Changing an antibody against a DUF86 domain-containing protein

The target is a DUF86 domain-containing protein from Geobacter sp. FeAm09.

Target sequence: MECKEEIRRYFDELIALGELVLATKQSPDTPAIGDFVLEPRITYVWVTHVQNLLVKVFGAESAYYENFSYLIGRELTFMPMLRAQELLKSARDSFLPESSVQGYQT

Starting antibody Fv, with heavy and light chains each numbered sequentially: VH: QVQLQQSGAELVKPGASVKLSCKASGYDFKVHFMQWVKQRPGQGLEWIGEILPYLVHINYNQKFKGKATLTVDTSSSTAYMQLSSLTSEDSAVYYCANSTSRTSYWGQGTTLTVSS VL: DVVMTQTPLSLPVSLGDQASISCRSSQSVLDNYGSNLLHWYLQKPGQSPKLLIYKGSHRASGVPDRFSGSGSGTDFTLKISRVEAEDLGVYFCSQILYIPDTFGGGTKLEIK

Predicted starting complex, target first:
């Protein structure tokens, strides 16, 4: 991940994987959980890679890394994962804004 | 109809290396783990490791680090396991498997015989 | 590594009998969300393992309802209400919560 293009590609790959993780949602065996659960192994792979990317790009003290870790550290269920995925999309847009009009588009 | 087609039986000498293959069909190969399992007669089943092709993410059983190397070729939907420095203890049937918390599909197995 | 202990090692039966197989893990395989990450497999002679039960109690697709799994945490049981000839083979439990995945030693179900 040496240049901006490689980093952008990694963001896009992890966002795509995140959609696949969300698609693994299933009813919990324990209804008191109050949320859908996800396939554990692929979810942990996604979380690990996203954390590494956010640290590499923004640093371990960044708002992106801290907020992501907060969302994941609460619960690894569907709703926190959905919010974490949206945070990742926001982080990608902040890192690699559109070319000639970057910073003005919302 | 998930199908895992493994390569044929191998007869090799001690000290050699061998590369076993597992061709997958009937599912999206890139986003599912492929596991490898060893079965010796009377020794039961031993999990070797798993690879997620999408990120080339690998988890090894520590017992098999240095012995097994897992790779994939996503263009051919094929997983590989290389076994190095073969000894008679490596003689076994080796399975590839696609397992999740709810499903598990296994190849037919490849018999490896290490004969001096 | 999580040690999976199966009993009995061999289970001779007559067709139509009920069969019961025990699996005990050295650590709880109950995840933080209330699922037991434990599978049961049947390996028939000359074949690869086939999934029977996932998450300790759920039947895999195409598995007859004479197979049932129960238990939680460290103690699990597979029951076959009426054994048929196609049920003969070696049964394995497996935990998939901790890496490496580990298997029980197997229970051979055979005709007496």
């Amino acid at each position: 991940m040496e240049c901006k293009e490689e980093i952008r590609r990694y963001f896009d790959e992890l966002i795509a994987l995140g959609e696949l993780v969300l698609a693994t949602k299933q009813s919990p065996d324990t209804p008191a959980i109050g949320d859908f659960v996800l396939e554990p192994r692929i979810t942990y792979v996604w979380v690990t890679h996203v954390q590494n990317l956010l640290v590499k790009v923004f640093g371990a003290e960044s708002a992106y890394y801290e907020n992501f870790s907060y969302l994941i550290g609460r619960e690894l269920t569907f709703m926190p994962m959905l919010r974490a995925q949206e945070l990742l999309k926001s982080a990608r847009d902040s890192f690699l804004p559109e070319s000639s009009v970057q910073g003005y588009q919302t | 109809q998930v199908q895992l087609q493994q390569s044929g039986a191998e007869l090799v000498k001690p000290g050699a290396s061998v590369k076993l293959s597992c061709k997958a069909s009937g599912y999206d190969f890139k986003v599912h783990f492929m596991q490898w399992v060893k079965q010796r007669p009377g020794q039961g089943l031993e999990w070797i490791g798993e690879i997620l092709p999408y990120l080339v993410h690998i988890n090894y059983n520590q017992k098999f680090k240095g012995k097994a190397t897992l790779t994939v070729d996503t263009s051919s939907s094929t997983a590989y396991m290389q076994l190095s420095s073969l000894t008679s203890e490596d003689s076994a049937v080796y399975y590839c498997a696609n397992s999740t918390s709810r499903t598990s599909y296994w190849g037919q197995g490849t018999t490896l015989t290490v004969s001096s | 590594d999580v040690v999976m202990t199966q009993t009995p090692l061999s289970l001779p039966v007559s067709l139509g009998d009920q069969a019961s197989i025990s699996c005990r893990s050295s650590q709880s395989v109950l995840d933080n969300y209330g699922s037991n990450l434990l599978h049961w497999y049947l390996q028939k002679p000359g074949q690869s393992p086939k999934l029977l039960i996932y998450k300790g109690s759920h039947r895999a697709s195409g598995v007859p309802d004479r197979f049932s799994g129960s238990g939680s945490g460290t103690d699990f049981t597979l029951k076959i209400s009426r054994v048929e000839a196609e049920d003969l083979g070696v049964y394995f439990c497996s935990q998939i919560l901790y890496i490496p995945d580990t298997f029980g030693g197997g229970t051979k179900l055979e005709i007496k």

All structures and effects here come from computation, not from experiment.

Q: Heavy F33Y with heavy L52W is predicted to impair recognition of the target. True?

A: True, predicted recognition is impaired. W52 reaches beyond target V45 to L17 and I42, but Y33 loses V45. Heavy L55 also loses target L17, and heavy H57 its hydrogen bond to target H49. The larger pair may crowd its neighbours.

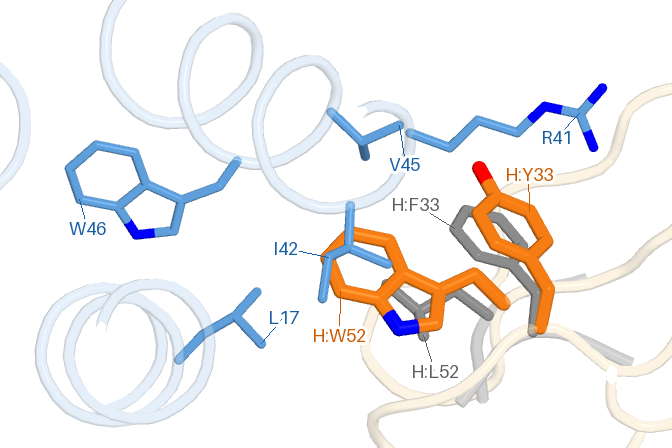
Heavy F33Y and L52W near target L17, R41, I42 and V45, with old side chains gray, new ones orange and target residues blue. Only one of the repeated predictions is pictured each time, with dashes for its possible hydrogen bonds; the text goes by what most predictions agree on, which may be fewer bonds.

Q: Does heavy T100A with light Y33R give the target a stronger predicted partner than the starting design?

A: No, a weaker one. Heavy 100 only grazes target E39 either way. Light R33 keeps the hydrogen bond to the target L76 backbone but loses tyrosine's contacts with target I33, V37 and T77. Charged arginine probably suits this largely nonpolar patch poorly.

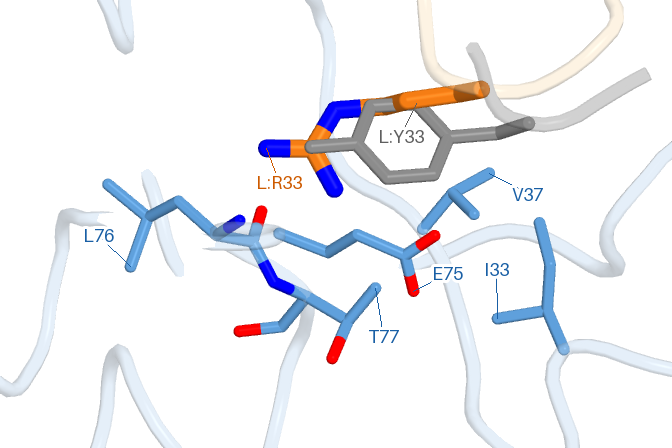
Light Y33R with target I33, V37, L76 and T77.

Q: Is heavy H57Y with light V29L bad news for predicted binding?

A: No, it is neutral news, and the starting design stays. Y57 still lies against target V45 and trades a hydrogen bond to H49 for packing, so that bond seems dispensable. Light 29 makes no lasting contact in either form.

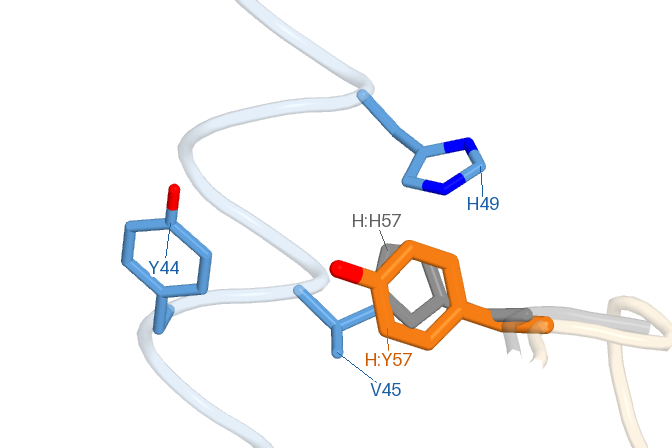
Heavy H57Y with target Y44, V45 and H49.

Q: Should we expect the mutant with heavy L55A and heavy R102K to bind worse than the best design so far?

A: Yes, worse. Leucine touches target L14, L17 and H49, while alanine reaches only H49. K102 also draws back from target Q26. The lost hydrophobic contact is a likely cost, though the changes are not separated.

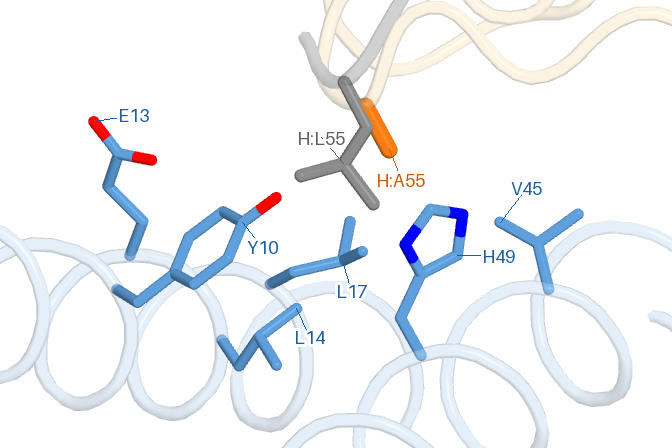
Heavy L55A with target L14, L17 and H49.

Q: Heavy R102S with light L37T should impair recognition in the model. True?

A: Not true; predicted recognition holds steady, and neither change is kept. S102 gives up target Q26, and T37 loses a faint touch on target P40. Neither original contact appears to contribute much.

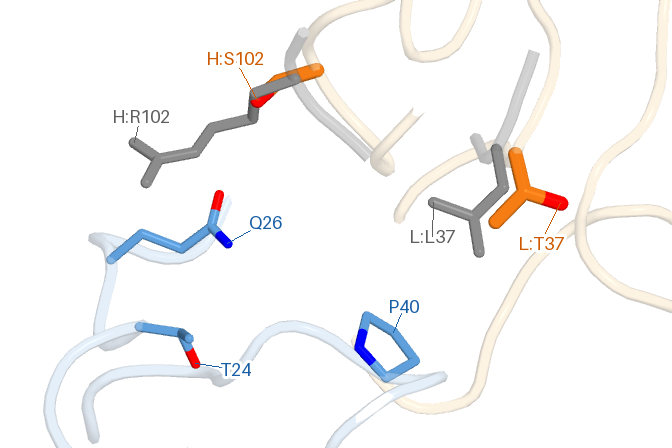
Heavy R102S and light L37T with target T24, Q26 and P40.

Q: Is the mutant with heavy V31I and heavy S101Y predicted to be a stronger partner?

A: No, a far weaker one, with no reliable placement on the target. Beforehand, V31 rests against target L20, and S101 hydrogen-bonds to target E39 through both backbone and side chain. Tyrosine may be too large for serine's place, but new contacts cannot be read.

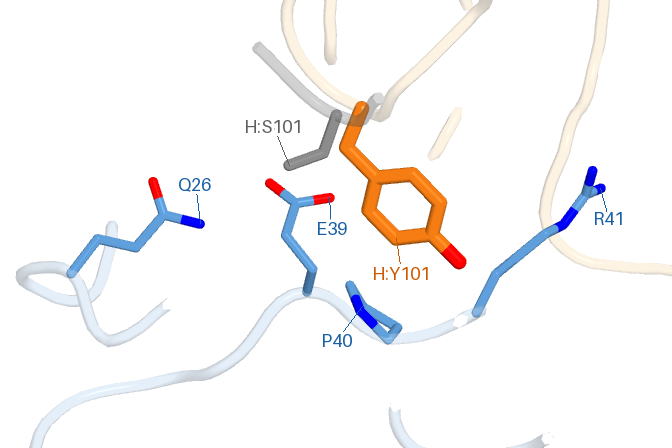
Heavy S101Y with target E39, P40 and R41.

Q: Does light L37F spell trouble for predicted binding?

A: No, predicted binding rises, and this becomes the best design so far. Leucine only brushes target P40, whereas phenylalanine settles against it. Aromatic faces pair well with proline rings, which plausibly explains the gain from this single change.

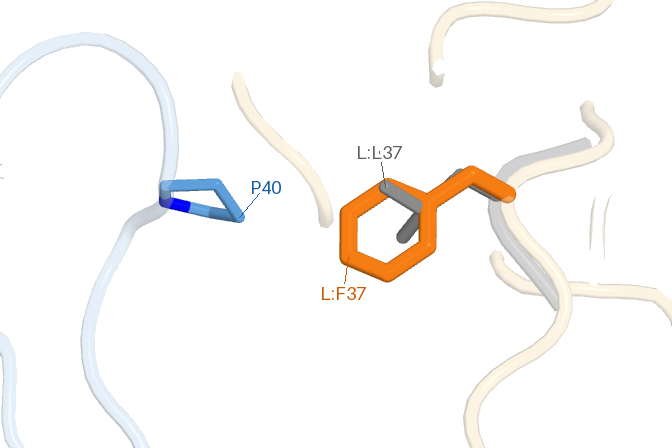
Light L37F with target P40.

Q: Would heavy F33G with light F37M be expected to bind worse than our new best?

A: Yes, worse. Glycine has no side chain to meet target R41 and V45, and methionine makes only glancing contact with target P40. Both changes remove an aromatic surface, so either could be responsible.

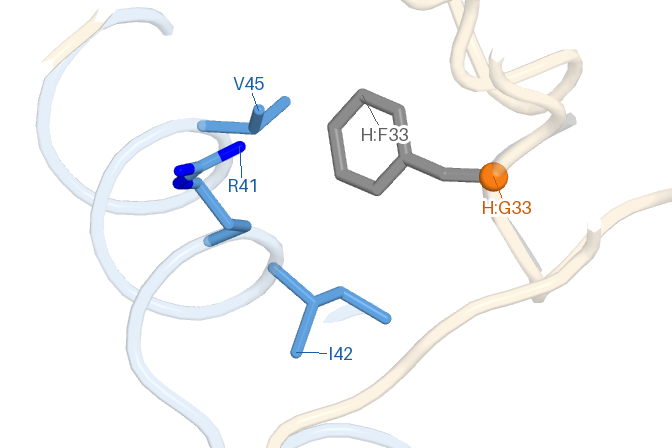
Heavy F33G with target R41, I42 and V45.

Q: Heavy L55H with light G34I is predicted to harm recognition. True?

A: True, and severely: the model cannot place this mutant with confidence. L55 had contacted target L14 and H49, while G34 lay just beside target D29 and T30. Histidine may be too polar for the first site, or isoleucine too bulky for the second.

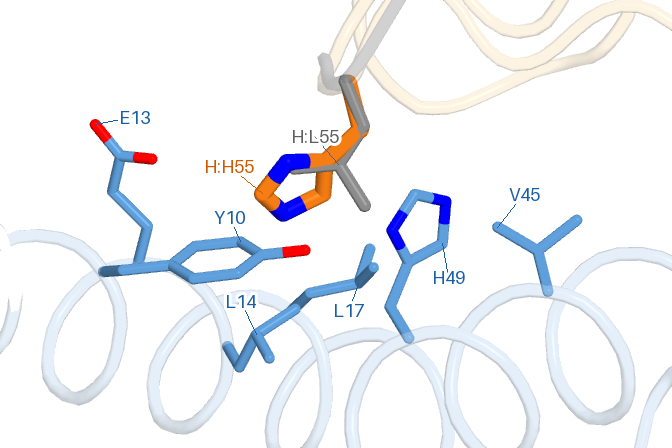
Heavy L55H with target L14, L17 and H49.

Q: Does heavy Y54H with light I96A make a stronger partner in the model?

A: No, a weaker one. H54 still touches target E13 but loses tyrosine's hydrogen bond to its backbone, along with contact with L17. Light A96 keeps the backbone hydrogen bond to target R41. The visible losses are at heavy 54, though they need not be the cause.

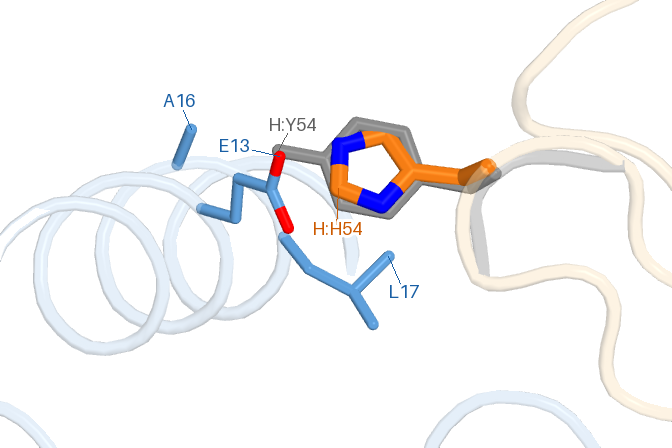
Heavy Y54H with target E13, A16 and L17.

Q: Is heavy L52F with light Y33I bad news for modelled binding?

A: No, good news: predicted binding improves, and both changes carry forward. Heavy F52 exchanges target V45 for L17 and I42, hydrophobic partners well suited to its ring. Light I33 loses target V37 and the L76 backbone bond, keeps E75 and T77, and picks up target I33. Heavy F33 also gains target I42, and light G34 a backbone hydrogen bond to target T30. Neither change can claim the credit alone.

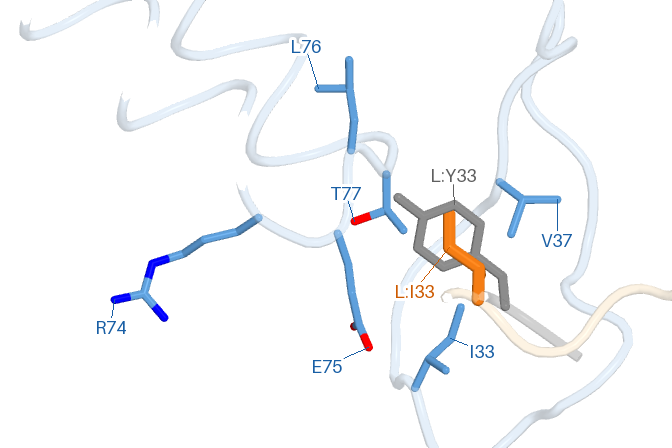
Light Y33I with target I33, V37, E75, L76 and T77.

Q: Should light S35R with light D101W bind worse, by prediction, than the best design so far?

A: Yes, worse. R35 swaps serine's hydrogen bond to target D29 for one to the L38 backbone. W101 lies against target R41 but cannot replace aspartate's salt bridge, a probable cost. The contacts just gained with target I33 and T30 also disappear, as does that of heavy F33 with target I42.

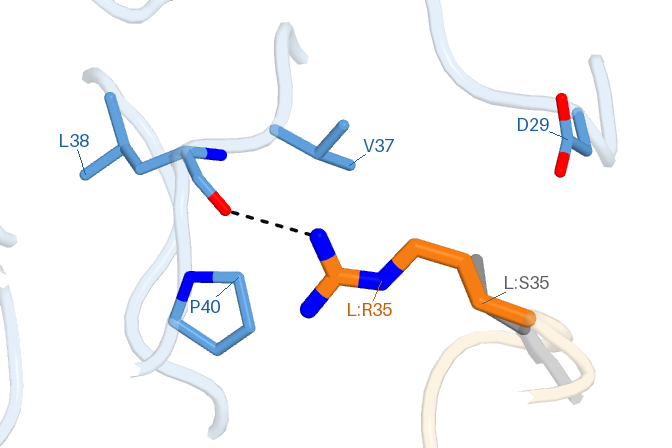
Light S35R with target D29, V37, L38 and P40.

Q: Heavy F52L with light D101Y would impair predicted recognition. True?

A: True, by a wide margin. L52 retreats from target L17 and I42 to V45. Y101 touches and hydrogen-bonds to target R41, but the salt bridge is gone, as is the backbone bond from light I96 to R41. A neutral ring seems a poor substitute for the negative charge, although the reversion at heavy 52 may share the blame.

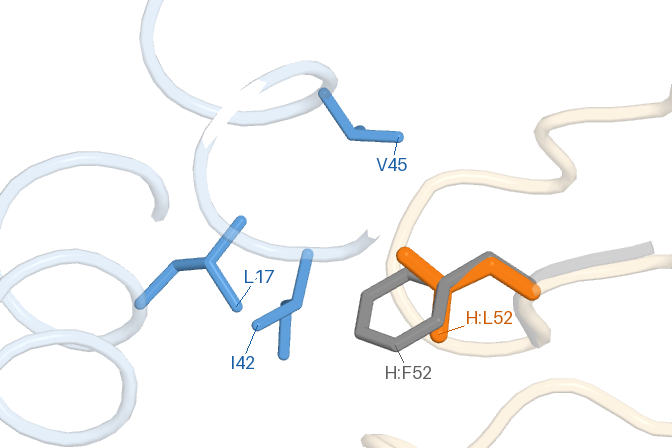
Heavy F52L with target L17, I42 and V45.

Q: Is the target predicted to find a stronger partner in heavy F33Q with heavy R102Q?

A: No, an equivalent one, and it is not kept. Q102 preserves arginine's contact and hydrogen bond with target Q26. Q33 loses target I42 and V45 and only skims R41, but heavy F52 leaves target L17 and takes up R41 and V45, perhaps compensating.

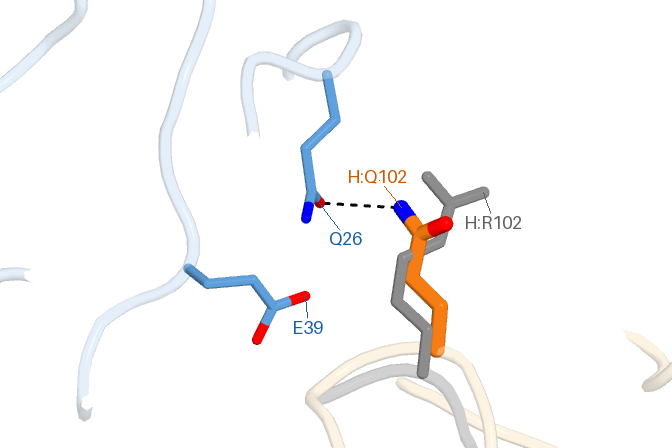
Heavy R102Q with target Q26 and E39.

Q: Does heavy F52L with heavy S101Y hurt predicted binding?

A: Yes, greatly, and no trustworthy complex emerges. The changes remove the ring beside target L17 and I42 and the serine bonded to target E39. Leucine at heavy 52 allowed a defined complex before, while both S101Y mutants lack one, which casts suspicion on the tyrosine.

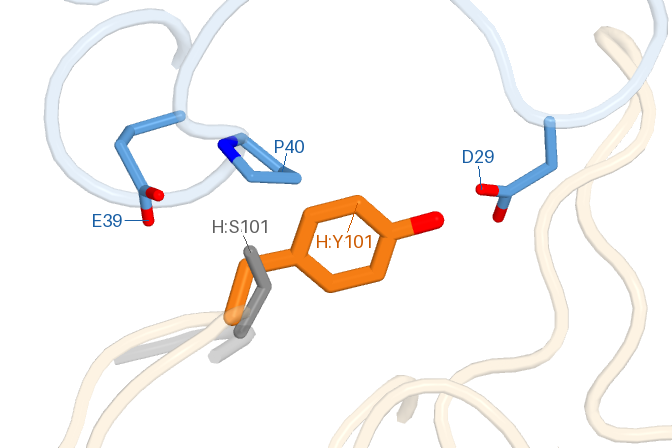
Heavy S101Y with target D29, E39 and P40.

Q: Do we expect heavy F52T with light S35R to bind worse than the best design so far?

A: Yes, far worse, and its position on the target is uncertain. Small, polar threonine probably cannot cover target L17 and I42 as phenylalanine does. Arginine again replaces the serine bonded to target D29, so both changes may contribute.

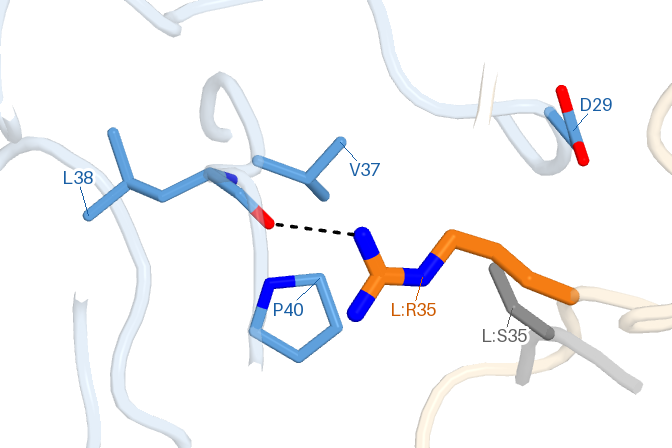
Light S35R with target D29, V37, L38 and P40.

Q: Heavy L55Y with heavy T100K is predicted to weaken recognition. True?

A: True, and sharply, with no dependable binding arrangement. L55 had fitted against target L14, L17 and H49, where tyrosine may be too large. T100 had been at the fringe of target E39, and offering that acid a lysine does not rescue the mutant.

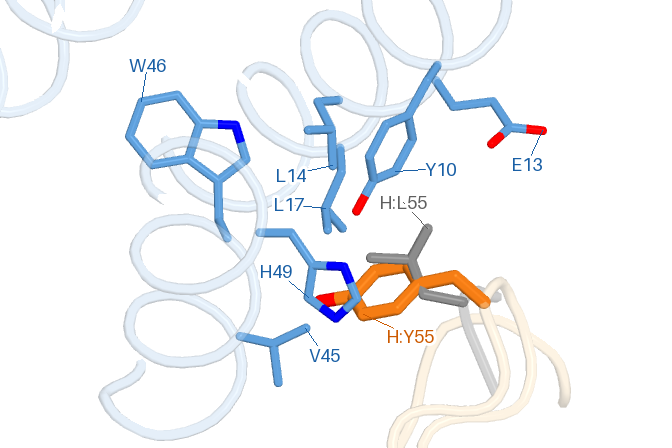
Heavy L55Y, laid onto the earlier design's pose, with target L14, L17 and H49.

Q: Does heavy Y54L with light I33Y offer a stronger predicted partner?

A: Yes, a stronger one, and both changes are kept. Light Y33 retains target I33, E75 and T77 and recovers V37 and the L76 backbone bond, while heavy F52 adds target V45. These gains may outweigh the losses: heavy L54 gives up target L17 and the E13 backbone bond, heavy L55 also loses L17, light G34 loses its bond to target T30, and light K55 its salt bridge to target D29. The contacts do not show whether leucine itself helps.

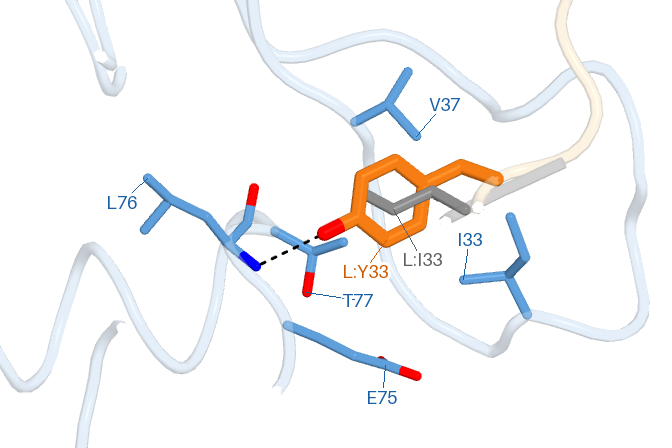
Light I33Y with target I33, V37, E75, L76 and T77.

That mutant is the best overall. It differs from the start by heavy L52F, heavy Y54L and light L37F, has a confidently modelled interface, and is predicted to bind far better.

Final sequence: VH: QVQLQQSGAELVKPGASVKLSCKASGYDFKVHFMQWVKQRPGQGLEWIGEIFPLLVHINYNQKFKGKATLTVDTSSSTAYMQLSSLTSEDSAVYYCANSTSRTSYWGQGTTLTVSS VL: DVVMTQTPLSLPVSLGDQASISCRSSQSVLDNYGSNFLHWYLQKPGQSPKLLIYKGSHRASGVPDRFSGSGSGTDFTLKISRVEAEDLGVYFCSQILYIPDTFGGGTKLEIK

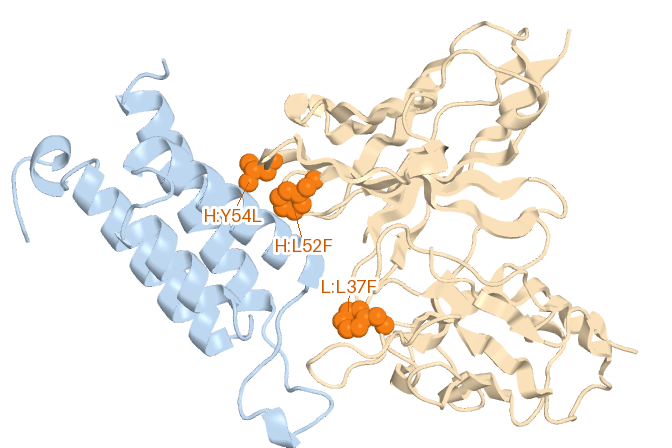
The final complex, with the target pale blue, the binder pale orange and side chains that differ from the start as orange spheres.

So what does this target want? The predictions favor hydrophobic side chains of fitting size: phenylalanine at light 37 against target P40, phenylalanine at heavy 52 over target L17, I42 and V45, and leucine at heavy 55 beside target L14 and H49. At light 33, tyrosine offers both packing and a bond to the target L76 backbone, though isoleucine also appears in an improved mutant.

They also favor keeping the polar anchors: acidic heavy E50 and light D101 at target R41, heavy S101 at target E39, and light S35 and H58 at target D29. Heavy 57 and 102 look more tolerant, and heavy 54 can do without its hydrogen bond.

The changes to avoid, judging only from paired mutants, are tyrosine at heavy 101, rings in place of light D101, arginine at light 33 or 35, shrinking heavy F52, and alanine, histidine or tyrosine at heavy 55.